Q: The target is a Transposase Tn5 dimerisation domain-containing protein from Paenibacillus.

Target sequence: MYSIIAIEILSLTYLARETPDASCALFFKQEEWQVLHRIANRTTVVPDVSPTIHEAVACLAKLGGFLGRKSDGEPGVKVIWKGLRELRIVFENWHSI

Starting minibinder: SDRAALALMLSIIARHIRNGLPEHKVKGLIREFREEVEDIEEFRRIFDRMLKMNNRERLRYAEELIRELQ

A model of the two together, with the target as the first chain:
């Protein structure tokens, strides 16, 4: 049995590799990428246009604990997984409180 | 659930076809999904069928299956 998060990670990692400049709105609802941007960049200001998939993955990696040091290279699937789970927890807690 | 996972995969495929993802990249996306669910014979057969289609046919097939899963 496959979880919704696992399917999202699979498609997200494929699309980030194949179409990094495409809009992340193809994957995230507006509310989702706005919250992601705000949390990852510690700001209340949201972008006028949706980020690219590449930018969204970078934000997810930050949420997942990716340090972004020069020697670290690109974020791995594991930290992107953690970031997506953290983002989903934010939305679930808003509805369950 | 397996039905919810299938509906999501089909929806992602359909969405990207509608937004102009070219044939070879849609084919690649379908292969990724097929590899992840190859242990589920029903899903494997659906994606194997879609690999033989063009994007117009894929979109119609995906939309039909999503409707049936609802």
């Amino acid at each position: 049995m496959y979880s919704i998060i696992a399917i999202e990670i699979l498609s997200l990692t494929y699309l980030a590799r194949e179409t990094p400049d495409a809009s992340c709105a193809l994957f995230f609802k507006q509310e989702e990428w706005q919250v992601l941007h705000r949390i990852a960049n510690r700001t209340t200001v949201v972008p006028d246009v949706s980020p690219t998939i590449h930018e969204a993955v970078a934000c997810l990696a930050k949420l997942g604990g990716f340090l972004g040091r020069k020697s670290d290279g690109e974020p791995g699937v594991k930290v992107i997984w953690k970031g997506l789970r953290e983002l989903r927890i934010v939305f679930e807690n808003w509805h369950s409180i | 659930s397996d039905r919810a996972a299938l509906a999501l995969m089909l929806s992602i495929i359909a969405r990207h076809i509608r937004n102009g993802l070219p044939e070879h990249k849609v084919k690649g996306l379908i292969r990724e999904f097929r590899e992840e669910v190859e242990d589920i014979e029903e899903f494997r057969r659906i994606f194997d069928r879609m690999l033989k289609m063009n994007n117009r046919e894929r979109l119609r097939y995906a939309e039909e299956l999503i409707r049936e899963l609802q």

All structures and effects on binding here are computed, not measured.

The first round changes binder Ala4 to Leu, Leu8 to Phe and Glu36 to Met. What happens?

A: The variant is less likely to bind, by the model, so the starting design remains the template, the best so far. In the template's first helix, Ala4 grazes target Ile4, and Leu8 rests against target Ile4 and Ile7. Glu36, in the second helix, meets target Tyr2 and Leu10, with a hydrogen bond from its backbone to Tyr2. The variant has no reliable placement on the target, so its contacts are unknown, but extra hydrophobic bulk is apparently not enough.

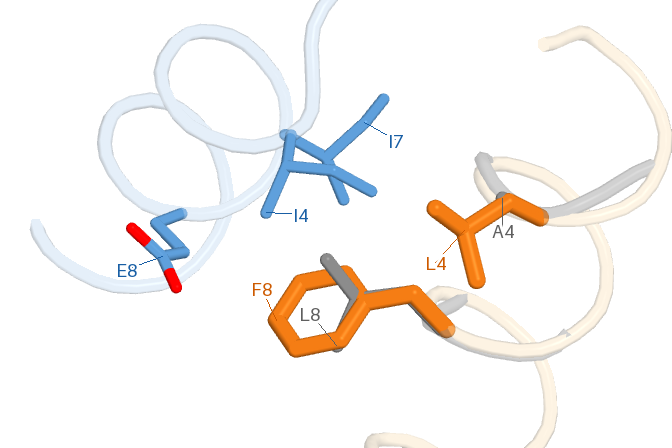
Binder Leu8 to Phe and Ala4 to Leu, overlaid on the template's pose, with old side chains gray, new ones orange and target Ile4, Ile7 and Glu8 blue. In every panel, a dashed line is a polar contact in that particular model; some don't hold up in repeat predictions, and the text doesn't count them.

Q: What about binder Ala5 to Asp with Glu36 to Lys?

A: The pair is predicted to diminish binding. Ala5, in the first helix, lightly touches target Tyr2, Ile4 and Ile7. Aspartate brings a charge to that largely nonpolar patch, while lysine reverses the charge at binder position 36. Either could explain why no dependable complex emerges.

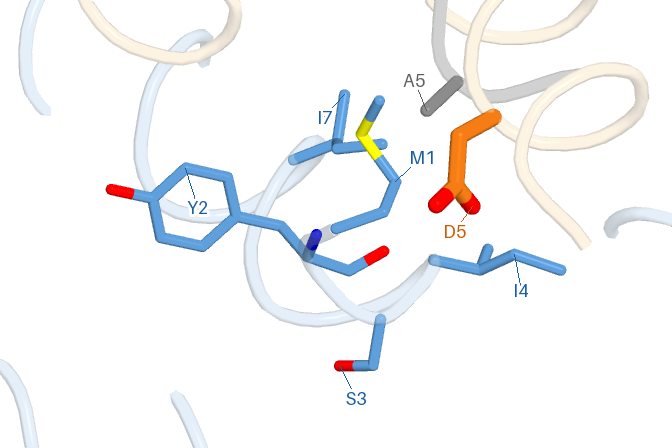
Binder Ala5 to Asp, near target Tyr2, Ile4 and Ile7.

Q: How do binder Met9 to Leu, Leu29 to Ile and Phe33 to Trp fare?

A: The calculation disfavors them. In the template, Met9 lies against target Ile7. On the second helix, Leu29 meets target Ser11 and Tyr14, and Phe33 meets target Leu10 and Ser11. The replacements stay hydrophobic, yet the binding arrangement becomes uncertain, which suggests that shape matters here.

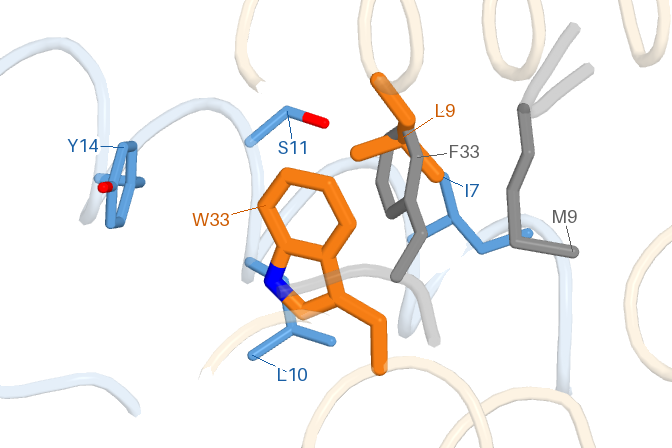
Binder Phe33 to Trp and Met9 to Leu, with target Ile7, Leu10, Ser11 and Tyr14.

Q: And binder His24 to Met with Leu29 to Lys?

A: By the model, binding is less likely. His24, in the second helix, only brushes target Tyr14, whereas Leu29 presses against that residue and hydrogen-bonds to it through the binder backbone. Burying lysine's charge there could be costly, though the variant gives no trustworthy structure to check.

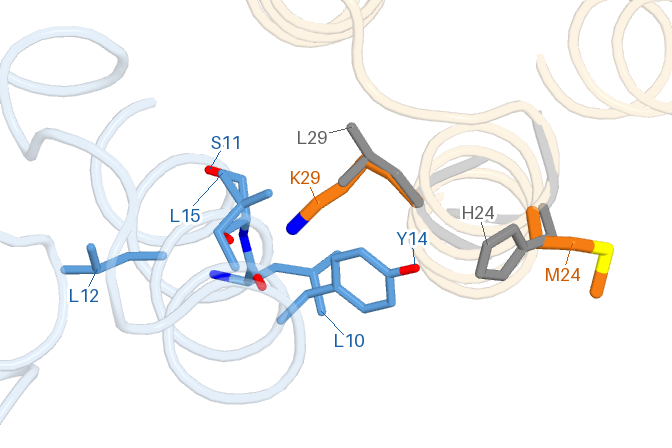
Binder Leu29 to Lys and His24 to Met, overlaid on the template's pose beside target Ser11, Tyr14 and Leu15.

Q: What does binder Ala5 to Arg do alone?

A: It is predicted to diminish binding. Alanine's light contact with target Tyr2, Ile4 and Ile7 gives way to an uncertain placement of the whole binder. Both aspartate and arginine are larger and charged, so the site may prefer something small and neutral, although only arginine is tested alone.

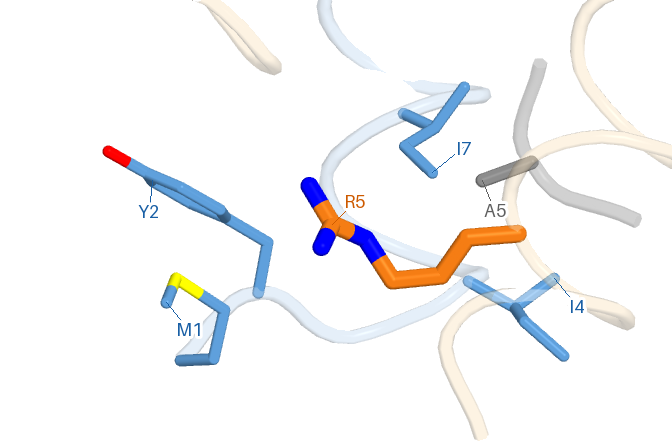
Binder Ala5 to Arg, with target Met1, Tyr2, Ile4 and Ile7.

Q: The next round takes binder Leu8 to Val, Asn19 to Lys and Glu32 to Lys. What is the result?

A: This combination is disfavored by the calculation. Asn19, in the first helix, just reaches target Leu26, and Glu32, in the second, lies along target Leu10 and Tyr14. Valine may fall short of Leu8's partners, and Lys32 may repel the nearby target Arg17. Without a credible bound structure, both remain inferences.

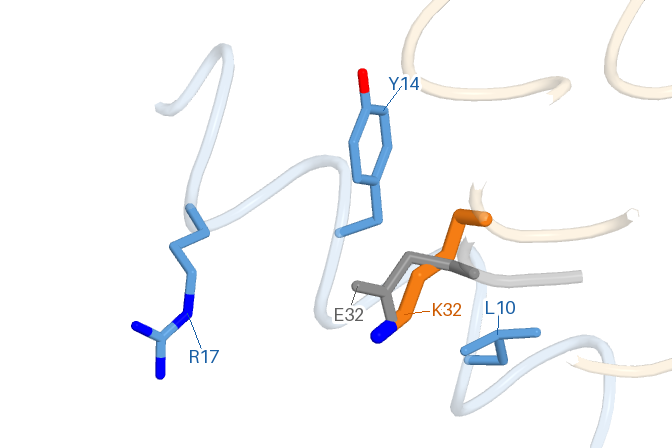
Binder Glu32 to Lys, with target Leu10, Tyr14 and Arg17.

Q: What of binder Ala4 to Glu, Lys25 to Ala and Phe33 to Gly?

A: The model makes this variant less likely to bind. In the template's second helix, Lys25 hydrogen-bonds to the backbone of target Glu18 and, through its own backbone, to target Tyr14. The new contacts cannot be assigned. Glycine removes the ring covering target Leu10 and tends to loosen helices, while glutamate adds charge near target Ile4, so several causes are plausible.

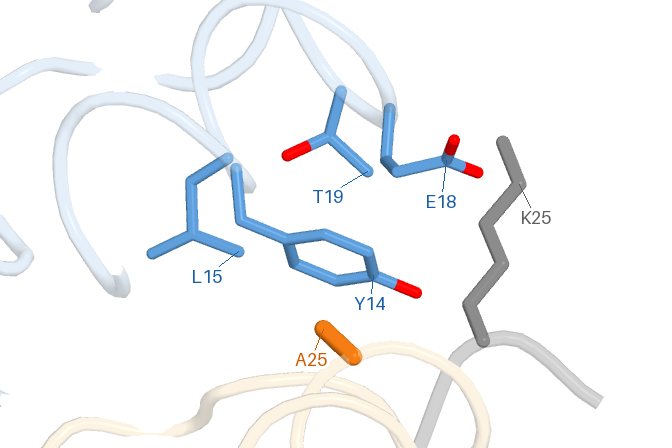
Binder Lys25 to Ala, with target Tyr14, Leu15, Glu18 and Thr19.

Q: What does binder His16 to Phe do alone?

A: It is predicted to boost binding greatly, and this design becomes the template. His16, in the first helix, sits against target Leu15 and Leu26. Phenylalanine keeps both and adds target Ser11 and Phe27. Binder Leu21 also gains target Leu15, while binder Phe33 loses target Ser11. A nonpolar ring probably suits this leucine-lined patch better than histidine, whose nitrogens need water or other polar partners.

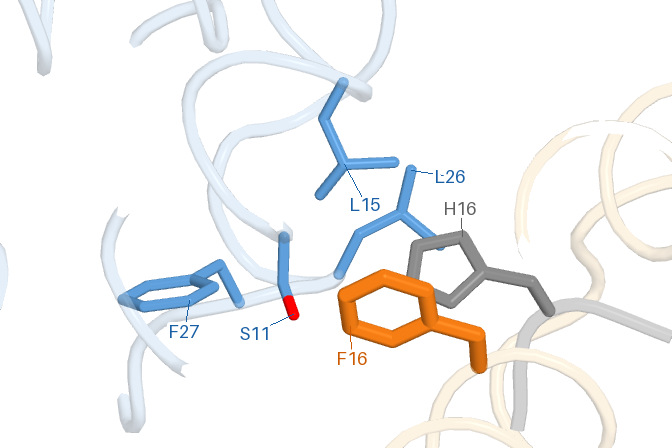
Binder His16 to Phe, with target Ser11, Leu15, Leu26 and Phe27.

Q: How about binder Leu29 to Phe with Glu36 to Phe?

A: The calculation favors the pair, and both join Phe16 in the template. Phe29 keeps leucine's contacts with target Tyr14 and adds target Ser11. Glu36 by now offers only its backbone hydrogen bond to target Tyr2; Phe36 retains it and spreads over target Tyr2, Ile7 and Leu10. Elsewhere, binder Arg15 gains target Ala25, Leu26 and Lys29, while Phe16 loses target Phe27 and Leu21 loses target Leu15. Covering more nonpolar surface probably helps, but neither change can be credited alone.

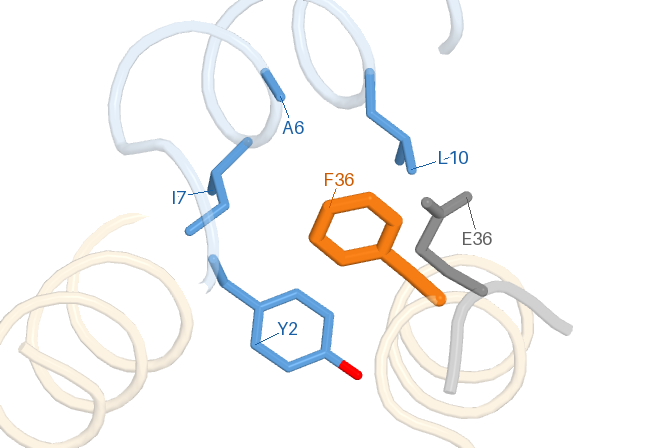
Binder Glu36 to Phe, with target Tyr2, Ala6, Ile7 and Leu10.

Q: What follows from binder Lys25 to Val, Gly28 to Gln and Glu32 to Phe?

A: Binding becomes far less likely, by the model. In this template, Lys25 forms a salt bridge with target Glu18, Glu32 forms one with target Arg17, and Gly28 between them skims target Tyr14. The variant has no convincing docked position. It removes both charges and may crowd the tyrosine, but those effects cannot be separated.

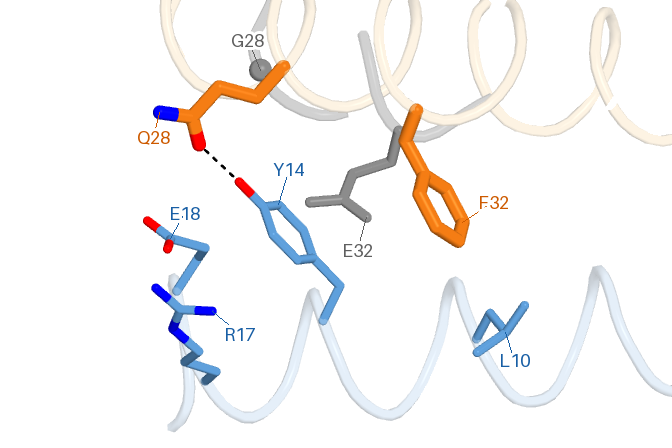
Binder Glu32 to Phe and Gly28 to Gln, with target Leu10, Tyr14, Arg17 and Glu18.

Q: And binder Leu8 to Ile with Leu21 to Ser?

A: These are predicted to diminish binding sharply. Leu8 covers target Ile4 and Ile7, and Leu21, in the loop after the first helix, touches target Leu26. Isoleucine branches closer to the backbone and serine is small and polar, so both hydrophobic contacts may suffer. The modelled complex is too uncertain to tell.

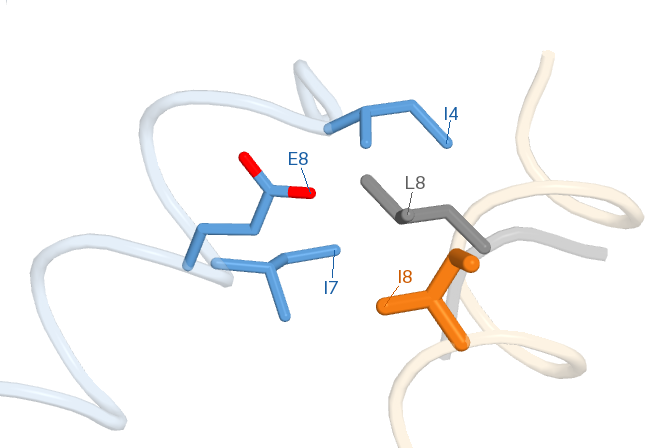
Binder Leu8 to Ile, with target Ile4, Ile7 and Glu8.

Q: What is the effect of binder Pro22 to Ala?

A: Predicted binding is essentially unchanged, and the template keeps proline. Neither residue makes a lasting contact with the target from this loop position, which probably explains the indifference.

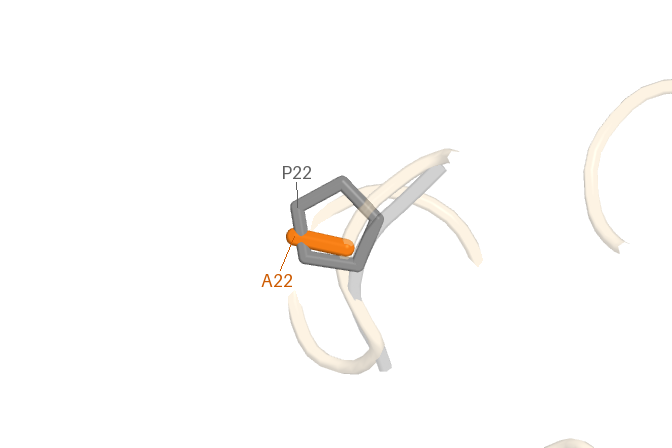
Binder Pro22 to Ala, with no target residue close enough to draw.

Q: How do binder Phe16 to Ile, Phe36 to Ile and Ile40 to Thr compare?

A: They are disfavored by the calculation. Ile16 hardly reaches target Leu15 and Leu26, and Ile36 loses target Ile7 and the backbone hydrogen bond to target Tyr2. Binder Arg15 also loses hydrogen bonds to the target backbone. In the loop after the second helix, Thr40 keeps the contact with target Tyr2 and adds a hydrogen bond, but this and gains elsewhere apparently do not offset the losses.

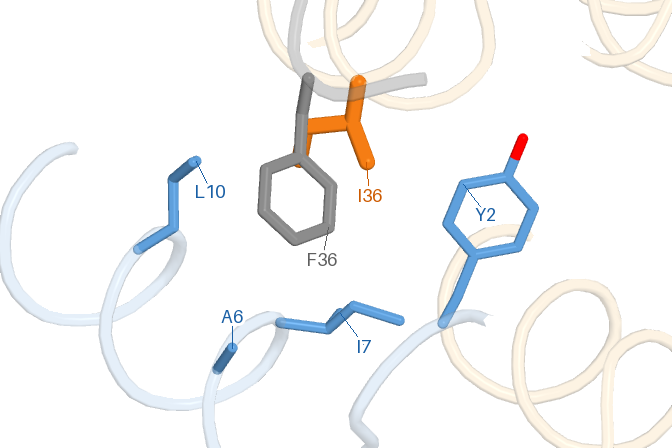
Binder Phe36 to Ile, with target Tyr2, Ala6, Ile7 and Leu10.

Q: What about binder Phe16 to Glu with Phe36 to Leu?

A: The variant is far less likely to bind, by the model. Glutamate puts a charge where phenylalanine meets target Leu15 and Leu26, and leucine offers less surface to target Tyr2, Ile7 and Leu10. Charge burial is a plausible culprit, but the change is not isolated and no clear binding mode remains.

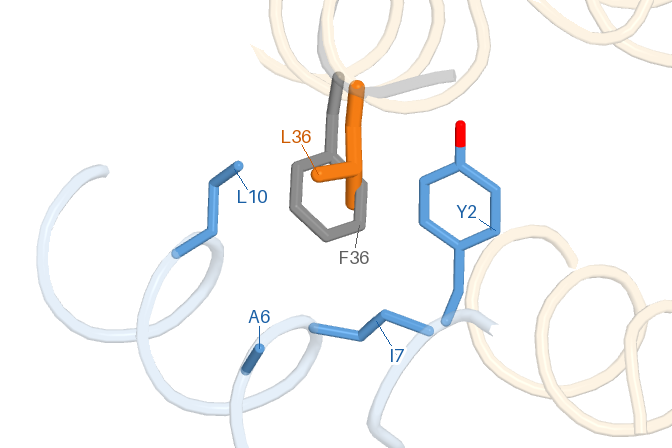
Binder Phe36 to Leu, overlaid on the template's pose beside target Tyr2, Ala6, Ile7 and Leu10.

Q: And binder Phe16 to Leu with Lys25 to Leu?

A: The calculation has no real preference, so the template stays. Leu16 still reaches target Leu15 and Leu26, suggesting that a ring is not essential there. Leu25 keeps the backbone hydrogen bond to target Tyr14 but gives up target Glu18 entirely, and binder Ile12, Arg15 and Leu21 lose some packing. The salt bridge seems dispensable in this pairing, though the contacts do not explain why these losses cost so little.

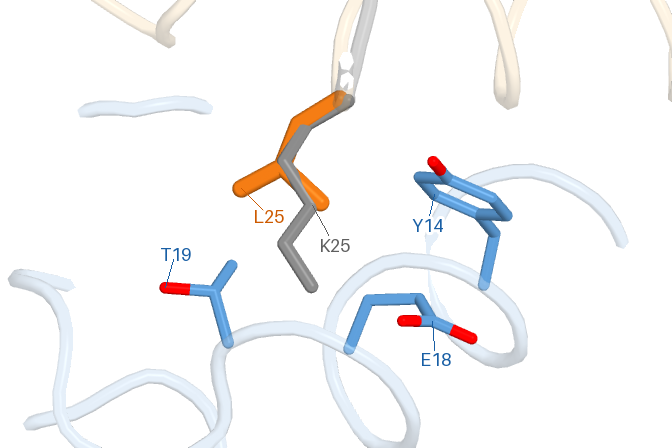
Binder Lys25 to Leu, with target Tyr14, Glu18 and Thr19.

Q: What comes of binder Phe33 to Tyr, Phe36 to Val and Glu41 to Pro?

A: Together they are predicted to diminish binding. Tyr33 keeps target Ile7 and Leu10 and adds a hydrogen bond to target Ser11, but Val36 no longer reaches Ile7. Binder Arg15 and Phe16 both lose target Leu26. Position 41 has no persistent target contact before or after, though proline could disturb the binder's third helix. The thinner packing may outweigh the new bond.

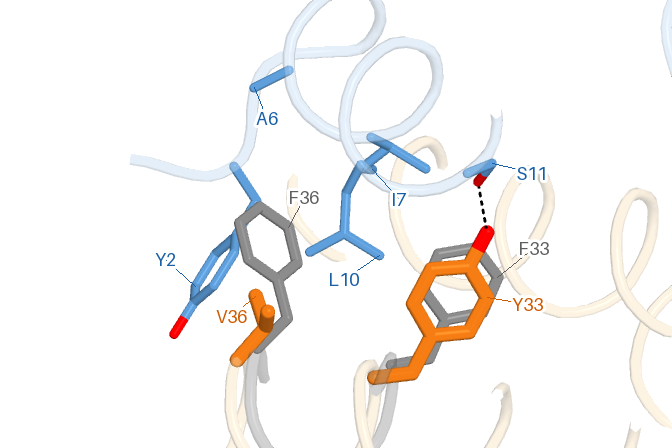
Binder Phe36 to Val and Phe33 to Tyr, with target Tyr2, Ile7, Leu10 and Ser11.

Q: How do binder Asn19 to His, Ile40 to Asn and Glu63 to Gln fare?

A: The calculation favors them, and all three enter the template. His19 keeps asparagine's contact with target Leu26 and adds target Ala25. Asn40 rests on target Tyr2 as isoleucine does, and binder Asp2, Ala5 and Phe43 now close around that tyrosine too. Position 63, in the fourth helix, holds no regular target contact with either residue. Broader packing at both ends of the interface may explain the gain, but no single change is isolated.

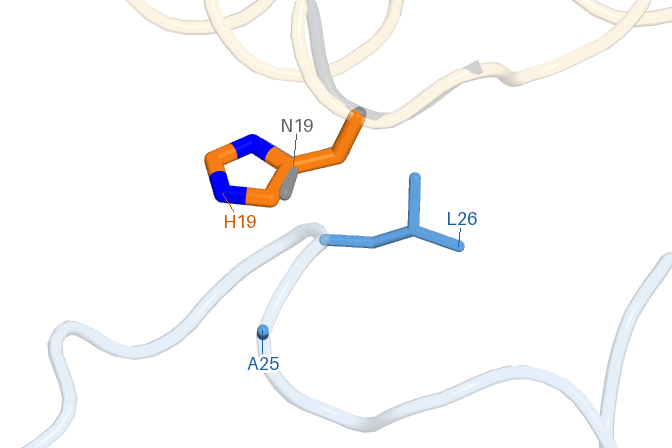
Binder Asn19 to His, with target Ala25 and Leu26.

Q: Which design is best overall?

A: This template, which by the model is far more likely to bind than the start. It carries His16 to Phe, Asn19 to His, Leu29 to Phe, Glu36 to Phe, Ile40 to Asn and Glu63 to Gln, and its interface is predicted with confidence.

Final sequence: SDRAALALMLSIIARFIRHGLPEHKVKGFIREFREFVEDNEEFRRIFDRMLKMNNRERLRYAQELIRELQ

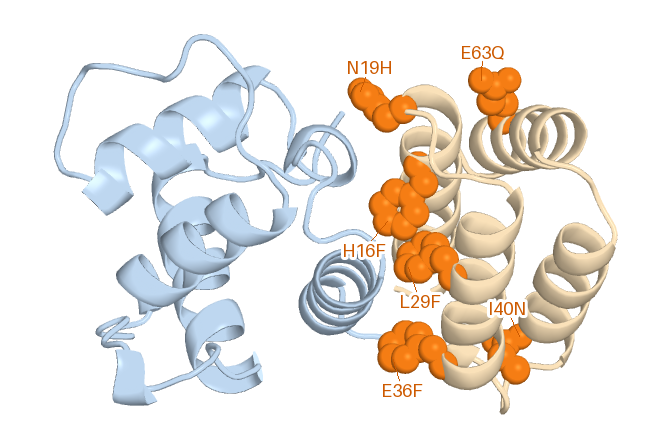
The whole final complex, with the target pale blue, the binder pale orange and side chains that differ from the start as orange spheres.

Q: What does this target want from a binder?

A: The predictions favor two helices presenting a well-fitted hydrophobic face. The clearest case is binder position 16, where phenylalanine covers target Leu15 and Leu26 and leucine appears tolerable. Phenylalanines at 29 and 36 are favored together, the first against target Ser11 and Tyr14, the second across target Tyr2, Ala6, Ile7 and Leu10. Binder Leu8, Met9, Leu21 and Phe33 extend that face, and every combination altering them is disfavored.

At the rim, the favored design uses polar residues: binder His19 by target Ala25 and Leu26, Asp39 and Asn40 by target Tyr2, and Glu32 paired with target Arg17. The salt bridge from binder Lys25 looks optional.

The predictions argue against charge at binder positions 5, 16 and 29, smaller replacements for Phe36, and loss of Glu32. Of these warnings, only arginine at position 5 rests on a change made alone.